Scientist: The target is a TerB family tellurite resistance protein from Aquimarina.

Target sequence: MDYTHKEKLSLLSEMIELAKSDNELKNSELAFISLVAASLGITKDEVVNLIDNPVKKVILNSEFERIVQLHRLILVMNIDEQTNLKEIIAIKNVGLRMGLPPQAIDEVFQEMMKHKDRIIPTNVLMQIFKKFHN

Starting minibinder: MKKKEKEEKESLFEIFVEILAGSSDDLDKKVVKYLKEVLKEFKSGLTPEELKRLYRFMIQFFDQLSYSDLLKKFEQ

In silico complex, binder last:
């Protein structure tokens, strides 16, 4: 799926703001975000600029891509091995503002706690959201 | 001790680089090269366990891009 440049910066800015919400940006969080950015063709200098200059949120048209962004945020939350209630609430609010079903979001958080490192597999994530299609 | 840690980090790095190379059909060669450069910057600042965790998380991210065969190789 091809994102516009503004969409890519918006996605990364959202990840950075989540990572900063519980204190300073940790090296493991910055490393993960930087590698995601690299996969999207976003430069290191652009990532560094986003740390102090967050950009306006752009909501993706595709539900699949909105679910993928929710997954990225969950990975950022869990990479430092601590579950933070403030981050869980922030991610739930992001998902709701993207128009994702609240019950599916709650099931995702319940399911991730069952997995090693709280890494929910992408296929399980998609299966959860499929239950609320109708 | 540090030699073994350095050797472990290099082994993990090579496995992850191989996964990135396998995804190059879906990614521009410039992007693959840039991913390696970014990863090199963080490698020395992370422990082997942090690097292993980072790579597990990145593999989950790449799973969305249909890299399942490479994921199986990594988990072996």
């Amino acid at each position: 799926m091809d994102y516009t440049h503004k969409e890519k910066l918006s996605l990364l800015s959202e990840m950075i703001e989540l990572a900063k919400s519980d204190n300073e940006l940790k090296n493991s969080e910055l490393a993960f975000i930087s590698l995601v950015a690299a996969s999207l063709g976003i430069t290191k200098d652009e990532v560094v600029n986003l740390i102090d200059n967050p950009v306006k949120k752009v909501i993706l048209n595709s539900e699949f891509e909105r679910i993928v962004q929710l997954h990225r945020l969950i990975l950022v939350m869990n990479i430092d091995e601590q579950t933070n209630l403030k981050e869980i609430i922030a991610i739930k609010n992001v998902g709701l503002r993207m128009g994702l079903p609240p019950q599916a979001i709650d099931e995702v958080f319940q399911e991730m706690m069952k997995h090693k490192d709280r890494i929910i597999p992408t296929n399980v994530l998609m299966q959860i959201f499929k239950k609320f299609h109708n | 001790m540090k030699k073994k840690e350095k050797e472990e980090k290099e082994s993990l790095f090579e496995i992850f680089v191989e996964i990135l190379a396998g995804s190059s059909d879906d990614l521009d060669k410039k992007v693959v090269k840039y991913l390696k450069e970014v990863l090199k910057e963080f490698k020395s600042g992370l422990t082997p366990e942090e690097l292993k965790r980072l790579y597990r998380f990145m593999i989950q991210f790449f799973d969305q891009l249909s890299y399942s065969d490479l994921l199986k190789k990594f988990e072996q």

Colleague: All structures and binding effects here are computed, and none are measured.

Scientist: What happens if we change the binder's arginine 53 to tyrosine, glutamine 60 to isoleucine and phenylalanine 61 to tryptophan?

Colleague: Predicted affinity is far lower than at the start. The variant cannot be placed reliably, so its contacts are unknown. It gives up Arg53, which hydrogen-bonded to the backbone of target Asn78 and Ile79 and paired with Asp117, a plausible cost.

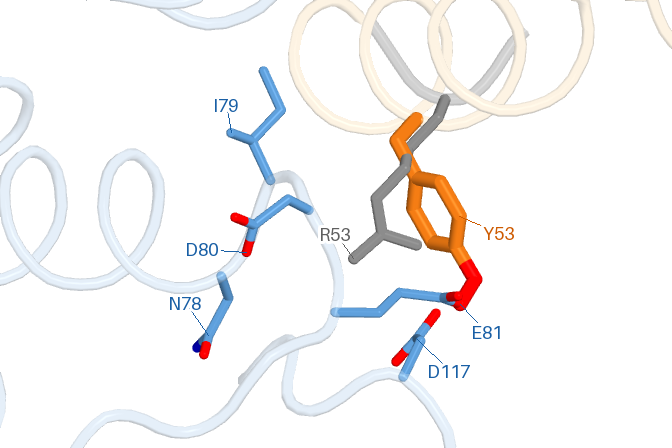
Arginine 53 to tyrosine near target Asn78, Ile79 and Asp117, with the old side chain gray, the new orange and target residues blue. The close-ups each come from a single predicted structure, whose polar contacts are dashed; the text follows the consensus of the predictions, so the two can differ.

Scientist: And tyrosine 34 to lysine, valine 38 to isoleucine, phenylalanine 61 to leucine and leucine 71 to tyrosine?

Colleague: The modelled interaction gets stronger, making this the best design so far. Binder Leu71 had no lasting contact, whereas Tyr71 reaches target Phe64, Ile67 and Met126. Leu61 shifts from target Val36 and Arg72 to Phe32 and Leu75, while Lys34 loses tyrosine's backbone hydrogen bond to target Lys44. The added hydrophobic packing may outweigh that loss.

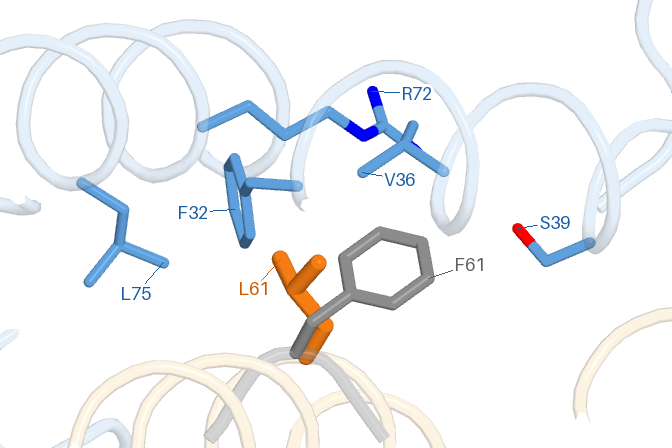
Phenylalanine 61 to leucine among target Phe32, Val36, Arg72 and Leu75.

Scientist: From there, leucine 35 to isoleucine, glutamate 41 to aspartate, arginine 53 to glutamate and tyrosine 71 to serine?

Colleague: That is strongly disfavored by the calculation. Binder Glu53 loses arginine's contacts and brings negative charge toward target Glu81 and Asp117. The shorter Asp41 loses the salt bridge to target Lys44, and Ile35 and Ser71 only graze the surface. Any of these could contribute.

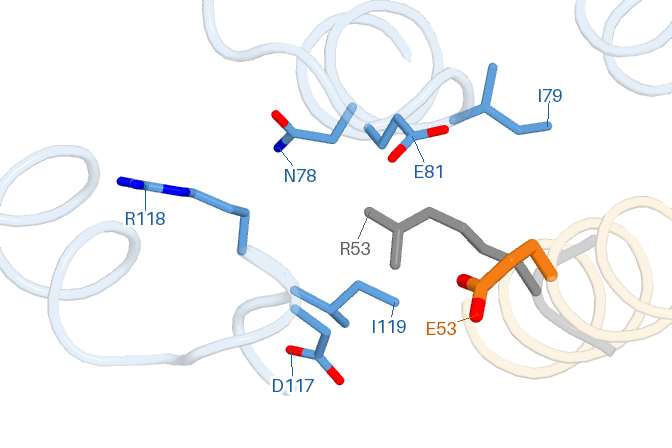
Arginine 53 to glutamate near target Ile79, Glu81 and Asp117.

Scientist: What about valine 31 to phenylalanine, phenylalanine 42 to aspartate, methionine 58 to leucine and tyrosine 67 to arginine?

Colleague: It is predicted to bind far more weakly, with no dependable placement. Binder Phe42 lay against target Leu30 and Ala31, and Tyr67 against Thr122, Asn123 and Met126. Charges may suit those largely nonpolar contacts poorly.

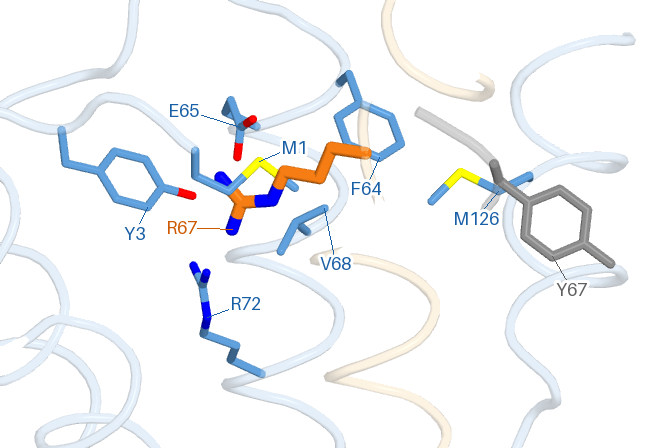
Tyrosine 67 to arginine, overlaid on the earlier design's pose, with target Phe64, Glu65 and Met126.

Scientist: Suppose we change isoleucine 38 back to valine and glutamine 64 to leucine?

Colleague: Predicted affinity is much higher, and this becomes the best design so far. Binder Leu64 trades glutamine's hydrogen bond to target His71 for packing against Val68, His71, Leu125 and Met126. Val38 touches the same residues as isoleucine did, so I infer that filling this hydrophobic patch matters more.

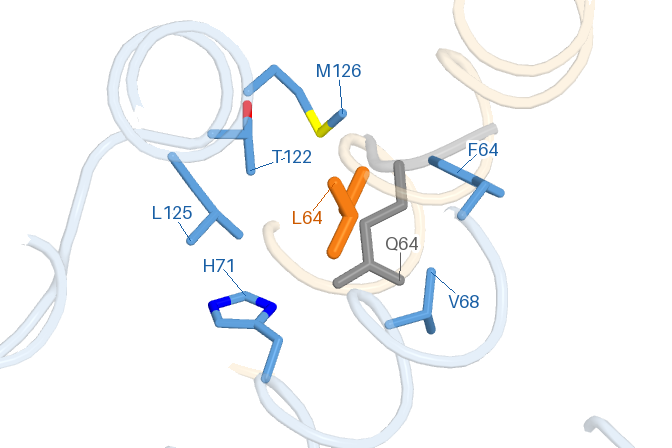
Glutamine 64 to leucine among target Val68, His71, Leu125 and Met126.

Scientist: Then phenylalanine 57 to tryptophan and leucine 64 to histidine?

Colleague: The pair is computed to be unfavorable. Binder Trp57 keeps phenylalanine's neighbors and adds a backbone hydrogen bond to target Leu75. His64 bonds to target His71 but leaves Leu125 and Met126, suggesting that hydrogen bonds don't repay the lost packing.

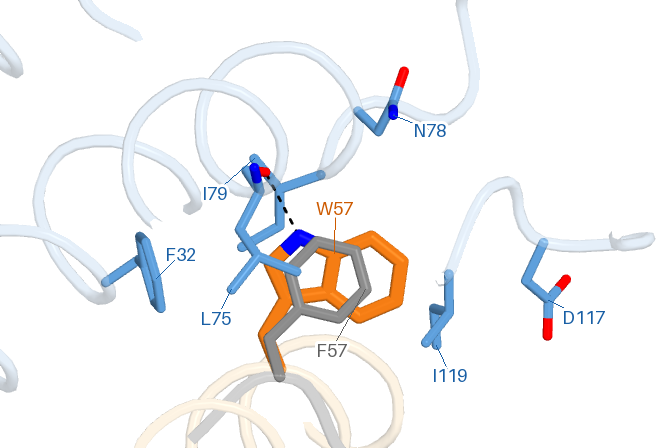
Phenylalanine 57 to tryptophan beside target Phe32, Leu75, Ile79 and Ile119.

Scientist: How about arginine 56 to lysine, phenylalanine 62 to glutamine, leucine 64 to aspartate and tyrosine 67 to leucine?

Colleague: The modelled interaction gets weaker. Binder Lys56 preserves the salt bridge to target Asp117, but Asp64 exchanges its hydrophobic contacts for hydrogen bonds to target His71 and Thr122. Leu67 leaves target Phe64 and Met126, and Gln62 leaves Ser39. Reduced nonpolar coverage is a likely reason.

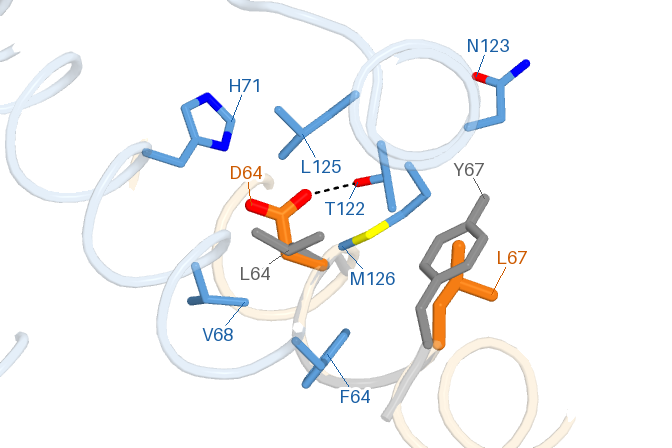
Leucine 64 to aspartate and tyrosine 67 to leucine near target Phe64, His71, Thr122 and Met126.

Scientist: And phenylalanine 42 to valine with serine 68 to alanine?

Colleague: Predicted affinity is about the same, so neither is kept. Binder Val42 retains target Ala31 but loses Leu30 and Ser34, while Ala68 touches target Phe64 as serine did. The ring at 42 seems dispensable here.

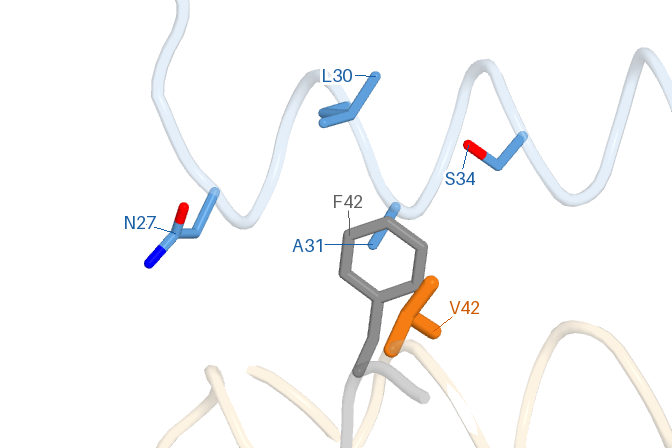
Phenylalanine 42 to valine beside target Leu30, Ala31 and Ser34.

Scientist: What of leucine 39 to phenylalanine, phenylalanine 42 to valine and leucine 54 to arginine?

Colleague: The calculation strongly disfavors them and finds no trustworthy arrangement. Val42 was just tolerated, which points toward the other changes. Binder Leu54 sat against target Ala31, Phe32 and Leu35, a greasy site where arginine's charge would be costly, though Phe39 might also crowd the interface.

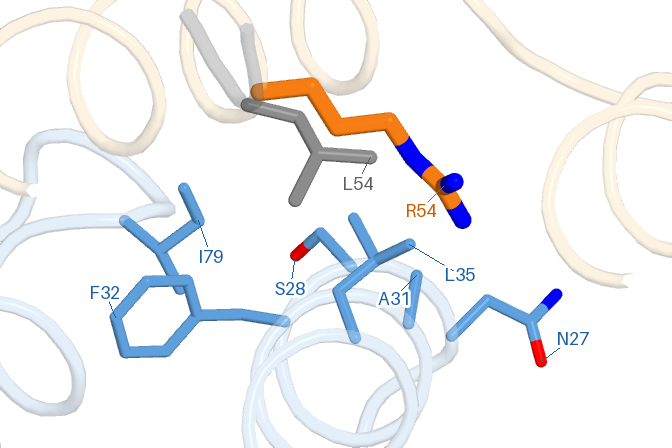
Leucine 54 to arginine, overlaid on the earlier design's pose, near target Ala31, Phe32 and Leu35.

Scientist: Take leucine 35 to phenylalanine, leucine 46 to isoleucine and leucine 65 to isoleucine?

Colleague: This variant is predicted to bind more weakly. Binder Phe35 extends from target Leu35 onto Ala38 and Ser39, but Ile46 loses target Ser28, and Ile65 moves from target Val68 to Met1. Branching near the backbone may fit less well, though the contacts don't settle it.

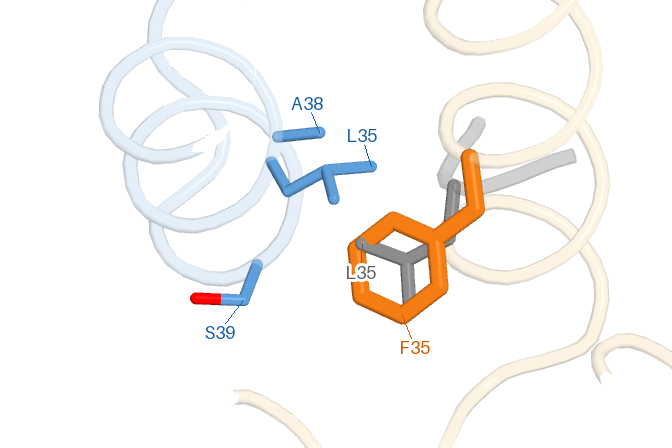
Leucine 35 to phenylalanine beside target Leu35, Ala38 and Ser39.

Scientist: And leucine 35 to phenylalanine with glycine 45 to valine and leucine 70 to glutamate?

Colleague: That combination is computed to be favorable and becomes the best design so far. Binder Phe35 makes the same broader contact, Val45 rests on target Asn27, and Glu70 forms a salt bridge with target Lys130, which leucine only brushed. Since Phe35 appears in both variants, its accompanying changes seem to decide the outcome.

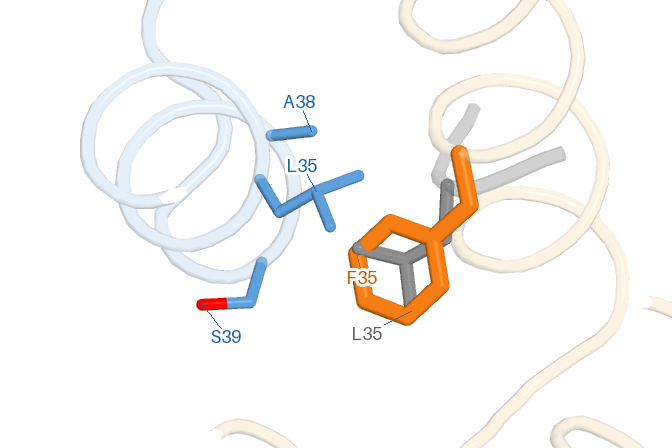
Leucine 35 to phenylalanine with target Leu35, Ala38 and Ser39.

Scientist: Now arginine 53 to glutamine, glutamine 60 to histidine, leucine 64 to valine and leucine 65 to asparagine?

Colleague: Predicted affinity is much lower. Binder Gln53 hydrogen-bonds to target Glu81 but loses arginine's salt bridge and backbone bonds. Val64 and Asn65 both lose steady contact, and His60 drops the bond to target Ile120. Valine is hydrophobic, but probably too short to replace leucine.

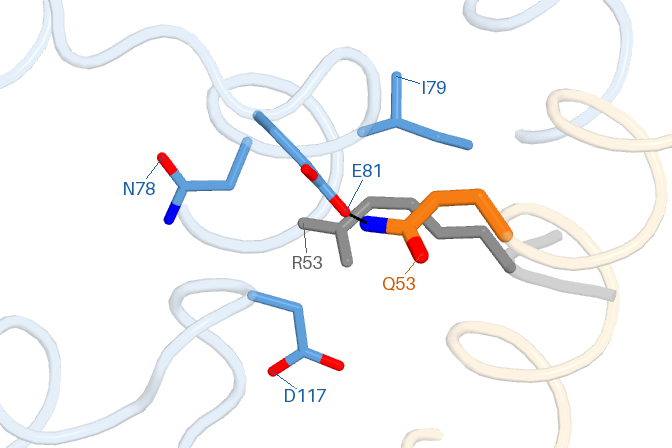
Arginine 53 to glutamine near target Asn78, Ile79, Glu81 and Asp117.

Scientist: What about glutamine 60 to alanine, aspartate 63 to tyrosine and leucine 64 to glutamine?

Colleague: They are disfavored by the calculation. Binder Gln64 regains its bond to target His71 but abandons Leu125 and Met126, consistent with a preference for leucine. Tyr63 loses aspartate's hydrogen bond to target Thr122, and Ala60 scarcely reaches the target.

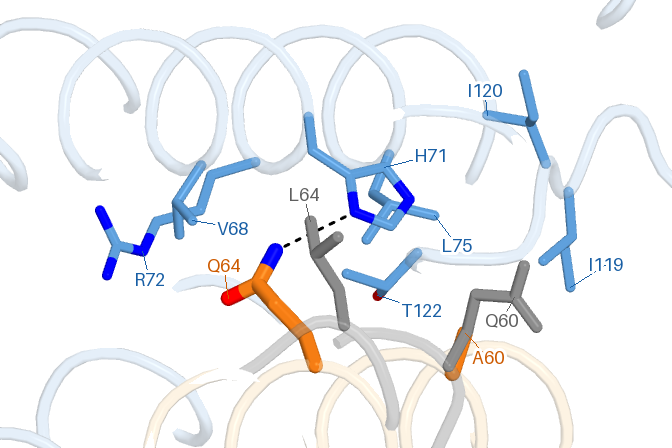
Leucine 64 to glutamine and glutamine 60 to alanine near target Val68, His71, Ile119 and Thr122.

Scientist: And valine 31 to isoleucine with serine 68 to isoleucine?

Colleague: The modelled interaction is essentially unchanged, so both are left out. Binder Ile31 sits more fully against target Ser39, and Ile68 adds target Met1, while binder Lys72 loses its salt bridge to target Glu65. These effects may cancel.

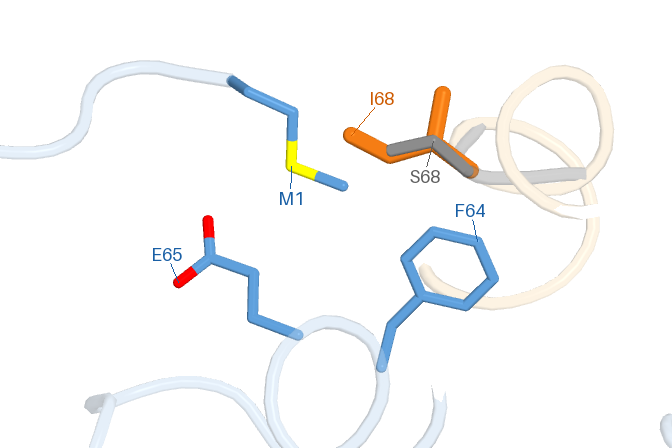
Serine 68 to isoleucine near target Met1, Phe64 and Glu65.

Scientist: How do leucine 39 to glycine, glutamine 60 to alanine, leucine 65 to isoleucine and tyrosine 67 to phenylalanine fare?

Colleague: Predicted affinity holds about level, and none is adopted. Binder Gly39 loses target Leu35 and Ala60 loses the bond to target Ile120, so neither contact looks essential. Ile65 keeps target Met1 and Val68 this time, and Phe67 still covers target Phe64, Thr122 and Met126, suggesting tyrosine's hydroxyl is optional.

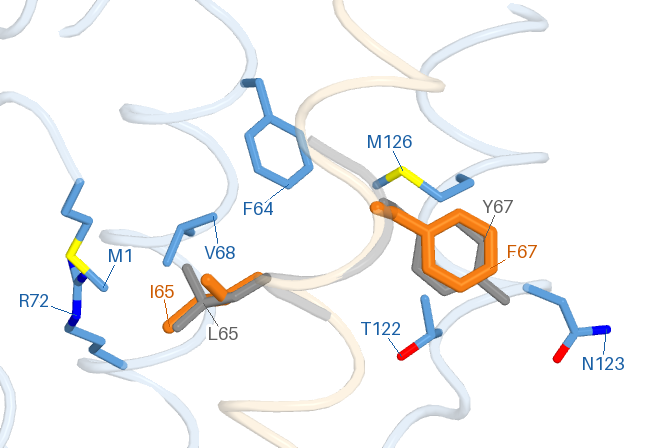
Tyrosine 67 to phenylalanine and leucine 65 to isoleucine near target Met1, Phe64, Val68 and Met126.

Scientist: Then phenylalanine 42 to valine and tyrosine 67 to threonine?

Colleague: The variant is predicted to bind more weakly. Binder Val42 again keeps only target Ala31, which was tolerated earlier. Thr67 hardly reaches target Phe64, Thr122 and Met126, so losing that ring is the likelier cause.

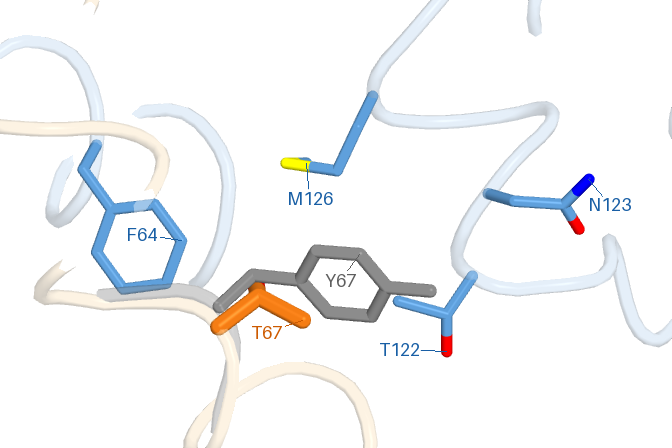
Tyrosine 67 to threonine beside target Phe64, Thr122, Asn123 and Met126.

Scientist: And arginine 56 to asparagine with phenylalanine 74 to tryptophan?

Colleague: The calculation is roughly neutral, so the best design so far stands. Binder Asn56 loses the salt bridge to target Asp117, while Trp74 meets target Lys130 and His133 as phenylalanine did. Either that bridge adds little or the larger ring compensates.

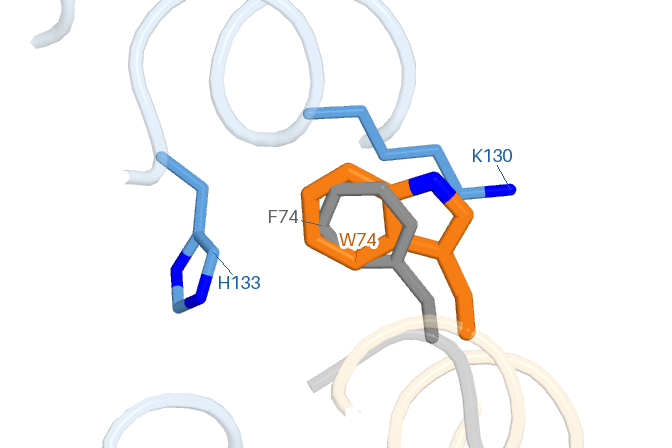
Phenylalanine 74 to tryptophan beside target Lys130 and His133.

Scientist: What about valine 38 to isoleucine, phenylalanine 57 to tyrosine, methionine 58 to glycine and tyrosine 67 to phenylalanine?

Colleague: The modelled interaction gets much weaker. Binder Gly58 gives up most of methionine's packing against target Phe32, Leu35 and Val36, and may loosen the helix. Tyr57 adds backbone bonds to target Asn78 and Asp117, but Arg53 loses its own to Asp117. Ile38 and Phe67 keep their contacts, so I suspect 57 or 58.

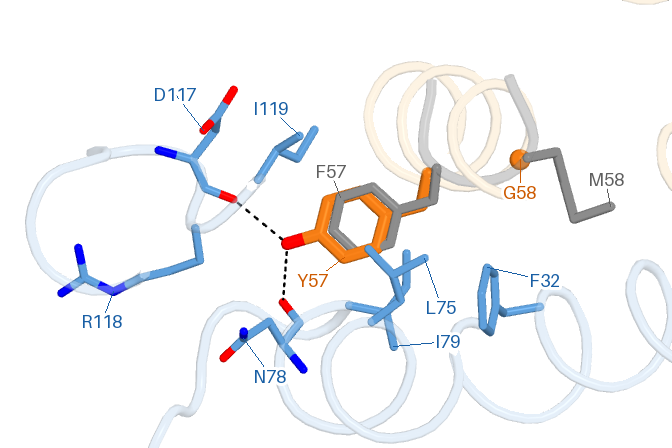
Phenylalanine 57 to tyrosine and methionine 58 to glycine near target Phe32, Leu75, Asn78 and Asp117.

Scientist: Which design is best overall?

Colleague: The one carrying Lys34, Phe35, Val45, Leu61, Leu64, Glu70 and Tyr71. It is predicted to bind far more tightly than the start, with a confidently modelled interface.

Final sequence: MKKKEKEEKESLFEIFVEILAGSSDDLDKKVVKKFKEVLKEFKSVLTPEELKRLYRFMIQLFDLLSYSDEYKKFEQ

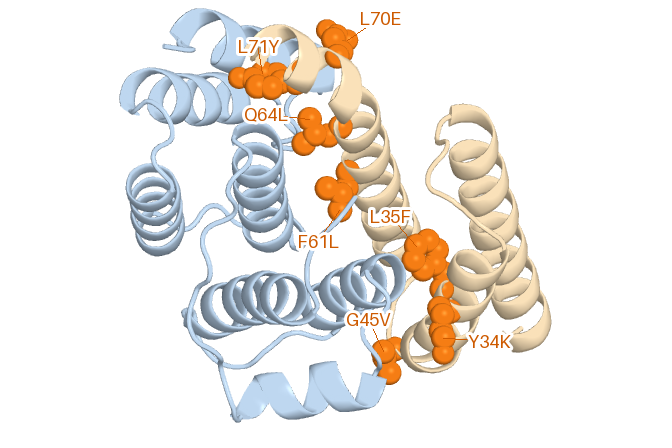
The final complex, target pale blue and binder pale orange, with side chains that differ from the start as orange spheres.

Scientist: So what does this target want from a binder?

Colleague: The predictions favor covering two hydrophobic regions. Around target Phe32, Leu35 and Leu75, they favor binder Leu54, Phe57 and Met58, with Phe35 alongside. Around target Phe64, Val68, Leu125 and Met126, they favor leucine at 64 and aromatic rings at 67 and 71. They also favor complementary charges: binder Arg53 by target Glu81 and the backbone of Asn78, Ile79 and Asp117, binder Glu41 by target Lys44, and binder Glu70 by target Lys130.

Binder positions 31, 56, 68 and 74 appear more forgiving. The calculation disfavors variants that replace Arg53, make 64 polar or shorter, remove the ring at 67, put charge at 54 or strip 58 to glycine. Changes always come in groups here, so each single-position preference remains an inference.